Designing a minibinder against a DUF416 family protein

The target is a DUF416 family protein from Burkholderiales.

Target sequence: MTDTLINTLSVVAKQCVAVTCLERFCRQFQIEHPALFALVEHIWKVAQVEPANFVAWESGFASLPISGLGDDWPQEVQDAIPQKVLQPLNKLVDHVVETSAVTWYGNDLPATTRQLQNVLEICKVHGVTTPELRQYIQLQPEIHGGWGPPLTDQELAAWRALA

Starting binder sequence: MSAYEIYKKYEDEQTEKAEERVEKRFKEISDESDPEKRYRKRKKIKYDTYREVLKEYVEKEEEED

A model of the two together, with the target as the first chain:
């Protein structure tokens, strides 16, 4: 049942659920660091990515202090995070970013579902409440290769408010 | 807009180029014994390489307007 609902979400919707989970995880464990804020803000831009700006958006991950794409975390970021959640947070970031990234150079939609499931499981294990998935359903989630329609400014504001 | 629509600008040849380049670069780190470090290195190589090939393709197409 939960897997069925996740599969009805667009890639953009799944990515937005994932980043919302990251924000909630950080809030619950009082993790406040500019590197995580920068990552979260960059990920949210996914909601309005179009062909003209995809390469710039995807390339922008390489300039982030933590990217979720295999870079080691700077020591000063690691030092700012409670030791008991450092490893889970690192794994959470990896899965959050890969929720859309597994489709950047192909069309592996089932992998997006698996990545989001990993995000939800990490949150569950650590007692972090996840958002209601029904809030992210779109009329035509299947268009644009499963990415769905880009969000309007009003829709983006509404989804961000669920964090 | 989706990565799938951007991907349609690739030909299968560009995808094969990226995959071949990734495999070559995987061999360059094959001596890493720590599983967690190897996972991160392979992940970085994968995404850096696909980004590199995508940029080369986009720049070539813009020069041919």
């Amino acid at each position: 049942m939960t897997d069925t609902l996740i599969n009805t979400l667009s890639v953009v919707a799944k990515q937005c659920v994932a980043v919302t989970c990251l924000e909630r995880f950080c809030r619950q464990f009082q993790i406040e660091h500019p590197a995580l804020f920068a990552l979260v803000e960059h990920i949210w831009k996914v909601a309005q990515v179009e062909p003209a700006n995809f390469v710039a958006w995807e390339s922008g991950f390489a300039s982030l202090p933590i990217s979720g794409l295999g870079d080691d975390w700077p020591q000063e970021v690691q030092d700012a995070i409670p030791q008991k959640v450092l490893q889970p947070l690192n794994k959470l970031v990896d899965h959050v970013v890969e929720t859309s990234a597994v489709t950047w150079y192909g069309n592996d939609l089932p992998a997006t579902t698996r990545q989001l499931q990993n995000v939800l499981e990490i949150c569950k294990v650590h007692g972090v409440t996840t958002p209601e998935l029904r809030q992210y359903i779109q009329l035509q989630p299947e268009i644009h290769g499963g990415w769905g329609p880009p969000l309007t400014d009003q829709e983006l504001a509404a989804w961000r408010a669920l964090a | 807009m989706s990565a799938y629509e951007i991907y349609k600008k690739y030909e299968d040849e560009q995808t094969e180029k990226a995959e071949e380049r990734v495999e070559k670069r995987f061999k360059e780190i094959s001596d890493e014994s720590d599983p967690e470090k190897r996972y991160r290195k392979r992940k970085k190589i994968k995404y850096d390489t696909y980004r590199e090939v995508l940029k080369e393709y986009v720049e070539k197409e813009e020069e041919e307007d």

All structures and outcomes here are computed predictions, and none has been checked by experiment.

The first candidate, S2V+Y47I, is expected to weaken the complex relative to the starting design. Binder S2, in a loop, hydrogen-bonds to the backbone of target H144 and rests against W147. Binder Y47, in helix 2, lies against target L69, E98, A101, W104 and Y105 and hydrogen-bonds to E98. Both replacements remove a hydroxyl, and isoleucine lacks tyrosine's reach, so either could be responsible. No reliable bound structure emerges to show new contacts.

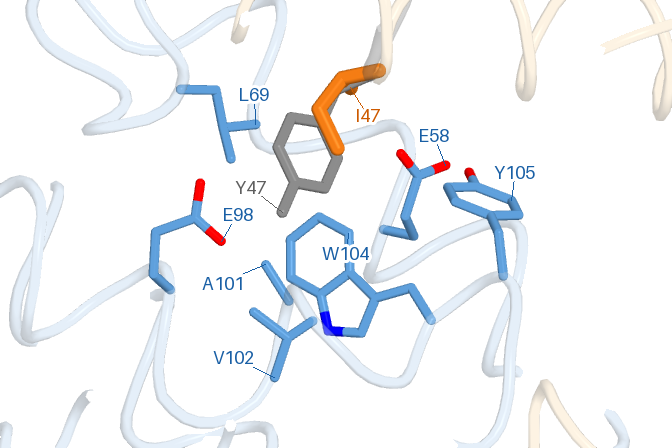
Y47I near target L69, E98, W104 and Y105, with the old side chain gray, the new one orange and target residues blue. Only one of the repeated predictions is pictured each time, with dashes for its possible hydrogen bonds; a bond that most other predictions lack is treated as absent in the text.

Next comes Y39E+K43Q, which as modeled appears to impair binding. In helix 2, binder K43 forms salt bridges with target D94 and E98 and a hydrogen bond to the G68 backbone, while binder Y39 only grazes those acids. Removing a positive charge and adding a negative one probably suits this acidic patch poorly, though the candidate cannot be placed with confidence.

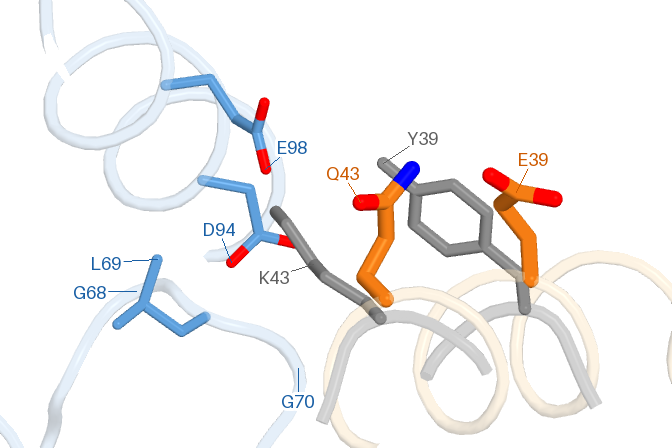
Y39E+K43Q beside target G68, L69, D94 and E98.

For R40Q+R51N, the call is that predicted binding is sharply down. Both positions are in helix 2, where binder R40 hydrogen-bonds to target N90 and binder R51 forms a salt bridge with target E58. Shorter, neutral amides plausibly give up both reach and attraction to an acidic surface. The bound position becomes uncertain.

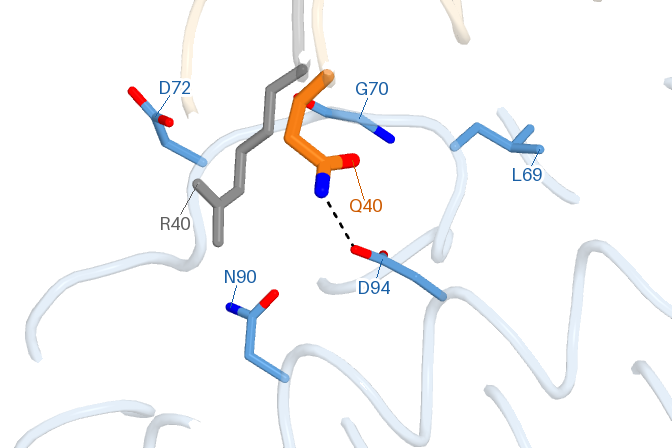
R40Q near target D72, N90 and D94.

R40S+Y47L gives a large loss of predicted affinity, with no dependable model of the complex. Serine is probably too short to reach target N90 as binder R40 does, and leucine offers neither the flat ring nor the hydroxyl of binder Y47. The starting sequence remains the best design so far.

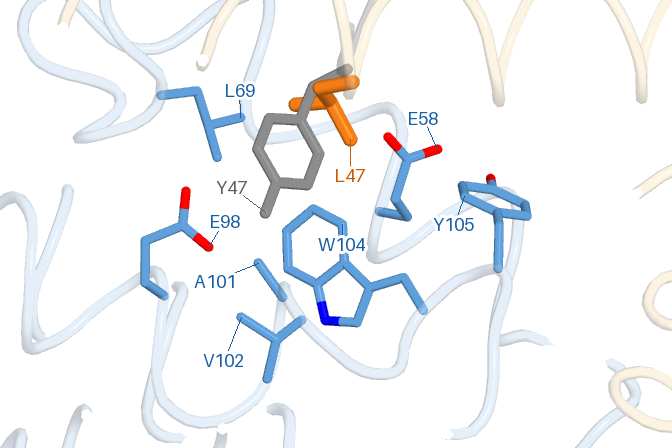
Y47L among target L69, E98, A101, W104 and Y105.

With A3V+E5D, engagement of the target is predicted to intensify. In helix 1, binder A3 touches target W104 and W147, whereas V3 lies against target E50 and P51. The larger, branched side chain may settle this end of the helix more favorably. Binder position 5 has no lasting target contact before or after, but the replacements are not tested separately. Both are carried forward.

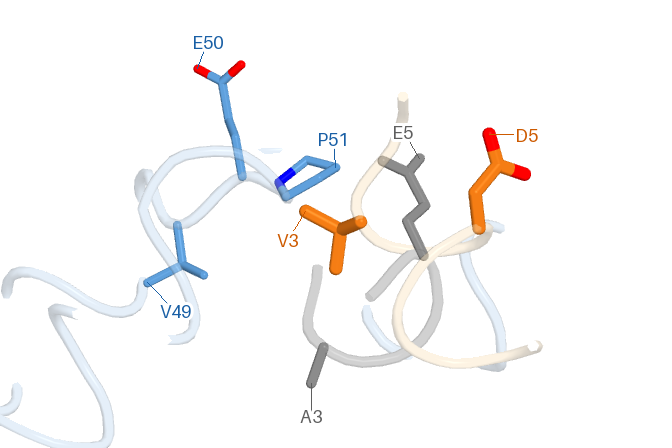
A3V+E5D near target V49, E50 and P51, with the old binder superimposed on the new pose.

Set against the new best design so far, R40K+K55L is predicted to bind much more weakly. Binder R40 by now pairs with target D94 as well as hydrogen-bonding to N90, while binder K55, further along helix 2, only brushes target S59. Lysine keeps the charge at position 40, so arginine's length and branched hydrogen-bonding group may matter. K55L could also contribute, and there is no trustworthy structure to consult.

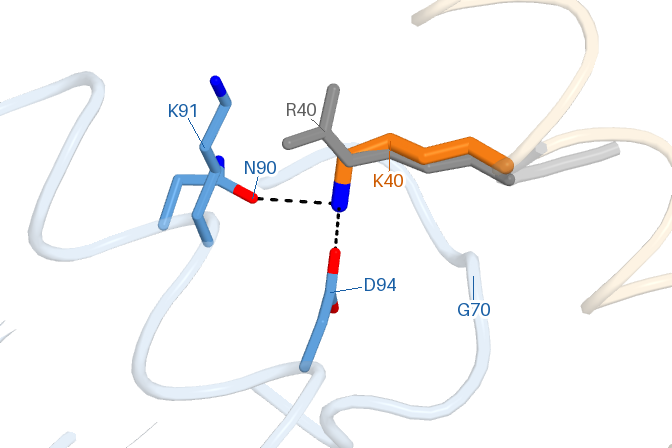
R40K beside target N90, K91 and D94.

S2R+K43H+L54M is expected to weaken the complex greatly. Beforehand, binder S2 hardly meets target P51, binder K43 bridges target D94 and E98, and binder L54 in helix 2 leans on target Y105. Histidine is shorter than lysine and usually neutral, so lost salt bridges are a plausible cause. With three replacements and an unresolved binding position, that remains an inference.

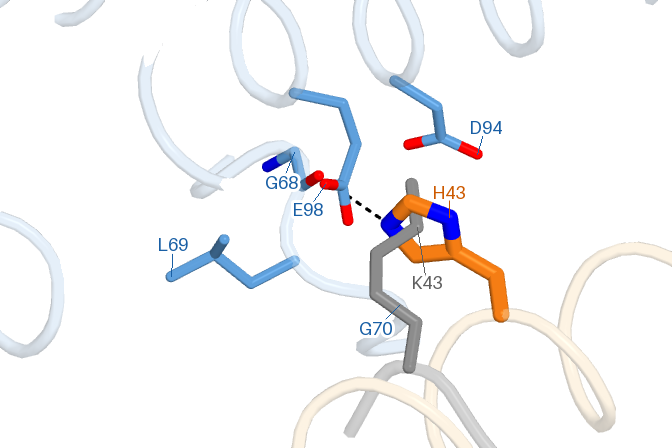
K43H beside target G68, D94 and E98.

When R40D+Y47I is modeled, it appears to impair binding severely. Aspartate puts a negative charge where binder R40 pairs with target D94. Isoleucine removes the ring of binder Y47 and the hydroxyl that bonds to target E98 and the A101 backbone. Repulsion and poorer packing could both contribute, although no convincing complex is obtained.

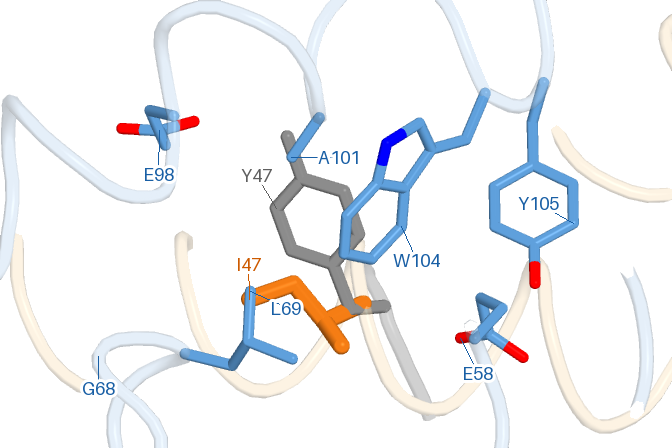
Y47I near target L69, E98, A101 and Y105, with the candidate superimposed on the earlier design's pose.

The call for V3A+T15G+K44F is that predicted binding is down. Binder position 3 trades target E50 and P51 for F54. In helix 2, binder F44 keeps the backbone hydrogen bond to target L69 but loses lysine's salt bridge with D71. In helix 1, G15 gives up threonine's faint touch on target Y105, and binder Y10 also leaves that ring. Glycine tends to destabilize helices, so each replacement has a possible cost.

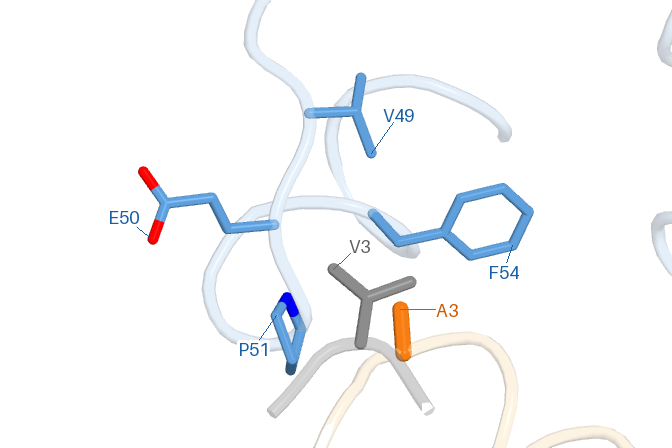
V3A near target V49, E50, P51 and F54.

M1Q+K55H leaves predicted affinity about level. At the binder's tip, Q1 rests on target P51, and binder H55 hydrogen-bonds to target S59, where the old side chains make only glancing contact. Elsewhere, binder E36 loses its salt bridge with target K91, and binder Y47 loses contact with target W104. The gains and losses may cancel, and neither replacement is kept.

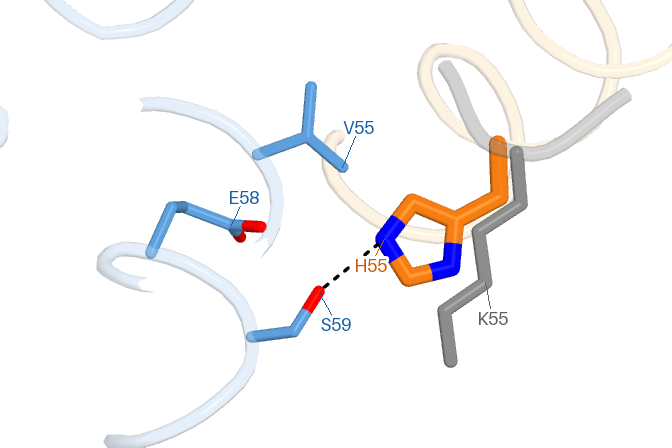
K55H beside target V55, E58 and S59.

With E36K+Y39F, engagement of the target is predicted to wane sharply. Binder E36, in helix 2, hydrogen-bonds to target Q87 and pairs with K91, which a lysine would probably repel. Binder Y39 lies against target D94 and hydrogen-bonds to E98, a bond that phenylalanine's side chain cannot make. The candidate has no well-defined placement, and A3V+E5D remains the best design so far.

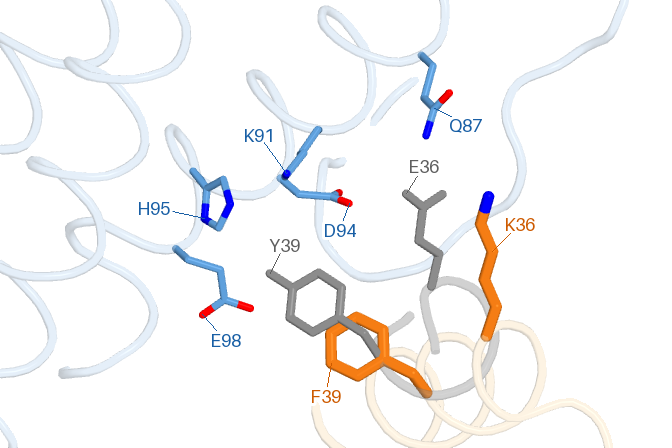
E36K+Y39F near target Q87, K91, D94 and E98.

Compared with that design, I6L+Y7L+K46Y is predicted to bind more tightly. In helix 1, binder Y7 hydrogen-bonds to the backbone of target G106 and N107, whereas L7 nestles against target F54 and W104, a nonpolar surface that plausibly suits leucine. Binder L6 keeps the contact with target P51, and position 46 in helix 2 shifts from grazing target E98 and V102 to grazing Y105.

Other contacts rearrange too. Binder V3 exchanges target P51 for W147, binder L54 gains target F54, and binder R40 bonds to the backbone of target D71, while binder Y47 loses its hydrogen bond to target E98. The gain belongs to the three replacements together, and all are carried forward.

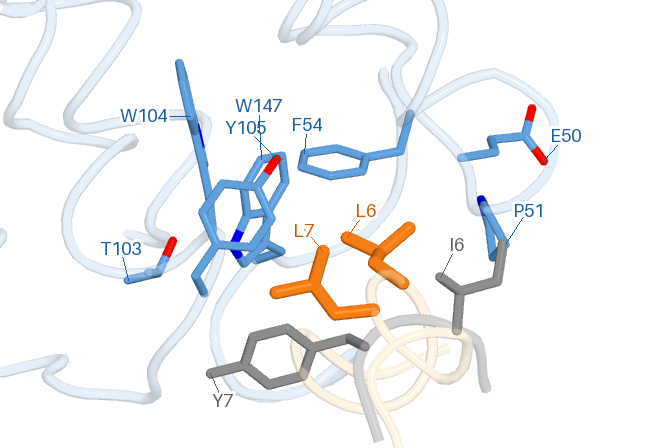
I6L+Y7L near target P51, F54, W104 and W147.

K43L+Y47L is expected to weaken this new complex greatly. Leucine at binder position 43 cannot reproduce lysine's salt bridges with target D94 and E98. At position 47, it probably covers less of target L69, A101, W104 and Y105 than tyrosine does. Where the leucines would actually sit is unclear.

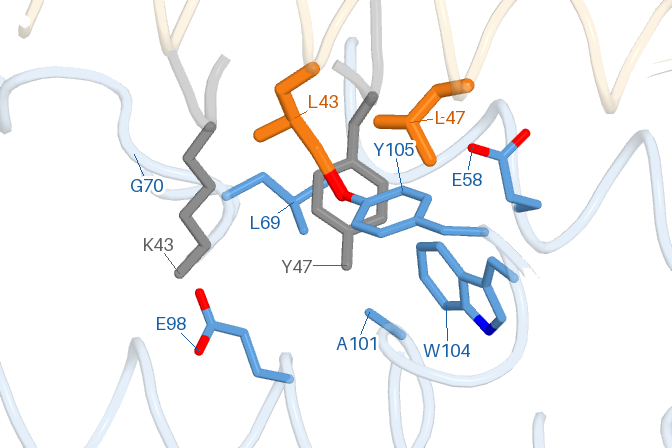
K43L+Y47L among target L69, E98, A101, W104 and Y105.

As modeled, L6V+K43Y appears to impair binding severely. Valine shortens the binder side chain that meets target P51, and tyrosine puts a bulky, neutral ring where binder K43 reaches target G68, D94 and E98. No credible bound arrangement results, which fits a need for lysine at position 43 without excluding a cost from L6V.

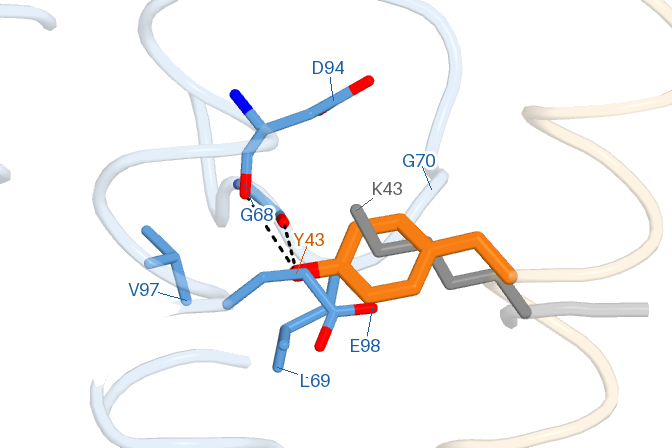
K43Y beside target G68, D94, V97 and E98.

For R40E+L54V, predicted binding is far down. Binder R40 bonds to target N90, D94 and the D71 backbone, surroundings likely to repel glutamate. Binder L54 sits against target F54 and V55, which the shorter valine may struggle to reach. The complex is too uncertain to confirm either explanation.

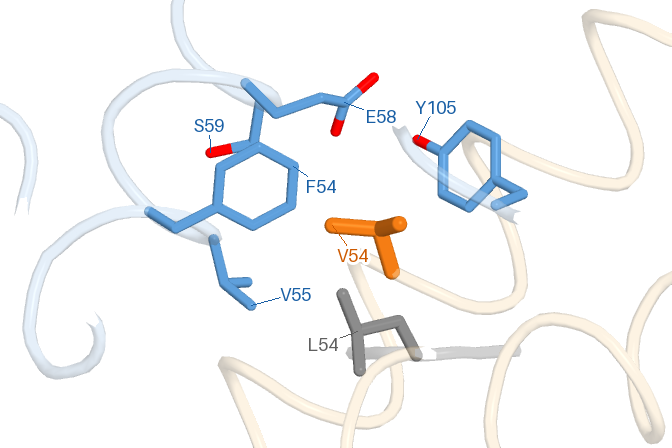
L54V near target F54, V55 and Y105.

E20K+Y50M yields roughly equal predicted affinity. Binder position 20, in helix 1, makes no sustained target contact with either charge. In helix 2, binder M50 lies on target Y105 as tyrosine does, suggesting that this contact does not need a ring. Binder V3 gains target P51 as binder L6 loses it, and binder V58 gains target V55. The pair is not adopted.

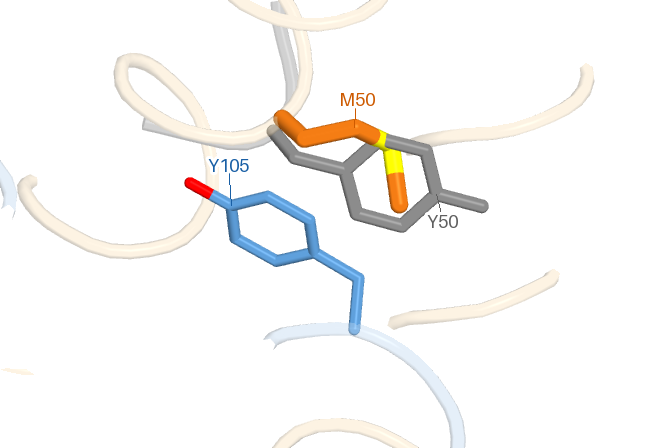
Y50M beside target Y105.

With E11R+Y50M, engagement of the target is predicted to intensify greatly. Binder E11, in helix 1, has no stable target contact, but R11 hydrogen-bonds to the backbone of target W104 and lies along Y105 and N107. Binder M50 retains target Y105, binder V3 gains target P51, and binder K55 and V58 meet target V55.

Arginine's long side chain can lie against a ring while donating a hydrogen bond to a backbone carbonyl. Since Y50M brings no gain alongside E20K, this chemistry is a likely explanation, although E11R is not tested alone. Both replacements join the best design so far.

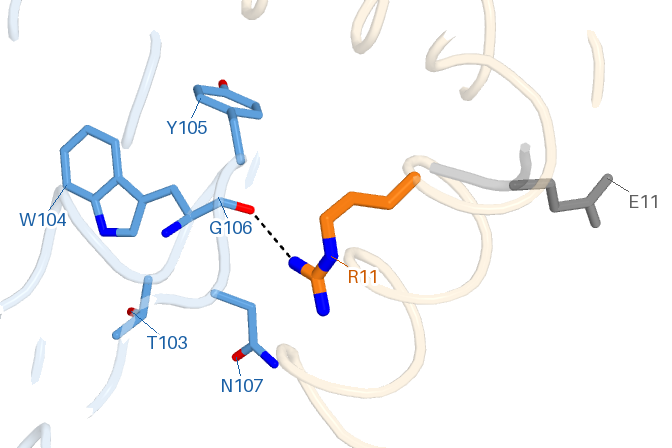
E11R near target W104, Y105 and N107, with the old binder superimposed on the new pose.

Against that design, V3A+L6I+L7Y is predicted to bind far more weakly. These replacements restore the starting residues. Binder A3 keeps target F54 and W147 and adds W104, but loses V49, E50 and P51. Binder I6 stays on target F54, while binder Y7 leaves target F54 and W104 for Y105 and G106. Binder Y10 and R11 both lose target Y105, and R11 loses its backbone hydrogen bond, perhaps because the tyrosine crowds that loop. New contacts from binder S2 and Y4 apparently do not compensate.

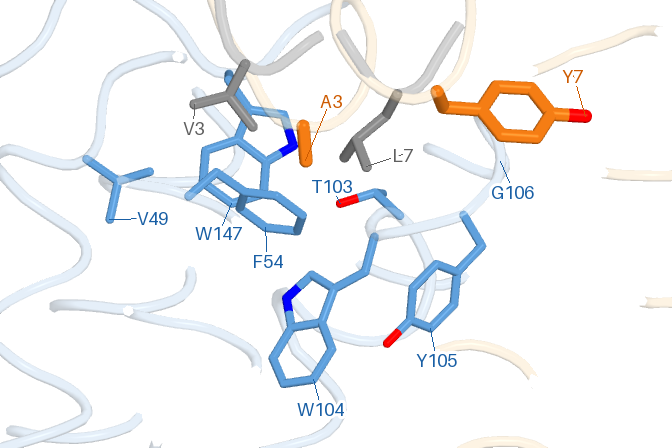
V3A+L7Y near target V49, F54, W104, Y105 and W147.

L6E+L7F+K43R is expected to weaken the complex greatly. Binder E6 loses leucine's contact with target F54, and binder F7 keeps target F54 but not W104. Binder V3 also loses target V49 and W147, and binder Y10 loses target Y105. Binder R43 preserves the bonds to target G68, D94 and E98, and binder Y47 regains its hydrogen bond to E98. This suggests poorer packing of helix 1, though K43R may share the blame. None of these replacements is kept.

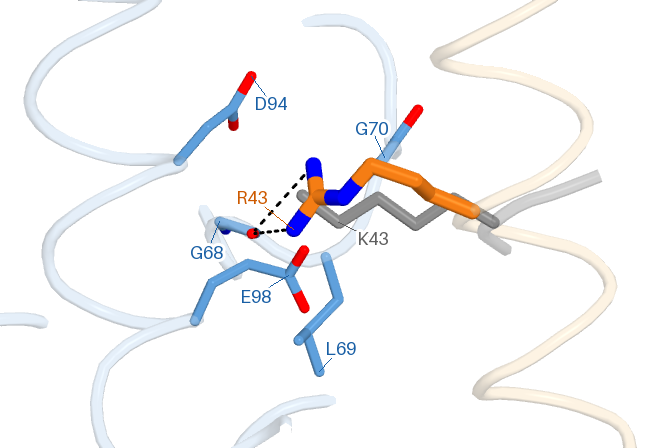
K43R beside target G68, L69, D94 and E98.

The best design overall carries A3V+E5D+I6L+Y7L+E11R+K46Y+Y50M. It is predicted to bind far better than the start, and its interface is modeled with confidence.

Final binder sequence: MSVYDLLKKYRDEQTEKAEERVEKRFKEISDESDPEKRYRKRKKIYYDTMREVLKEYVEKEEEED

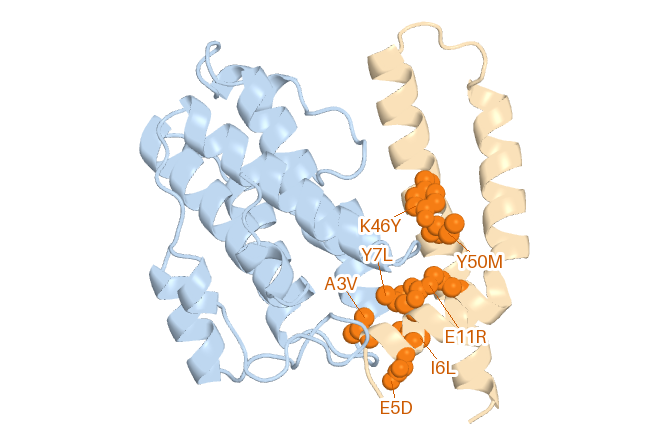
The whole final complex, with the target pale blue, the binder pale orange and side chains that differ from the start as orange spheres.

On binder helix 1, the predictions favor aliphatic side chains: V3 against target V49, E50, P51, F54 and W147, L6 against target F54, and L7 against target F54 and W104. They also favor binder R11 reaching the backbone of target W104. Binder Y10, R11, Y46, Y47, M50 and L54 gather around target Y105, with either tyrosine or methionine making the contact at position 50.

On helix 2, the predictions favor positive charges facing the target's acids. Binder K43 pairs with target D94 and E98, binder K44 with target D71, and binder R51 with target E58. Binder R40 pairs with target D72 in the final model and D94 in earlier ones. Between these charges, binder Y47 spreads its ring over target L69, A101, W104 and Y105, while binder L54, K55 and V58 cover target V55.

The predictions argue against replacing binder R40 or K43, even with the same charge, and against trading Y47 for leucine or isoleucine. They also disfavor alanine at position 3, an acid at position 6 and an aromatic ring at position 7. Because every candidate combines replacements, these preferences are inferred, and they are best supported at positions 40, 43 and 47, where predicted losses recur across different combinations.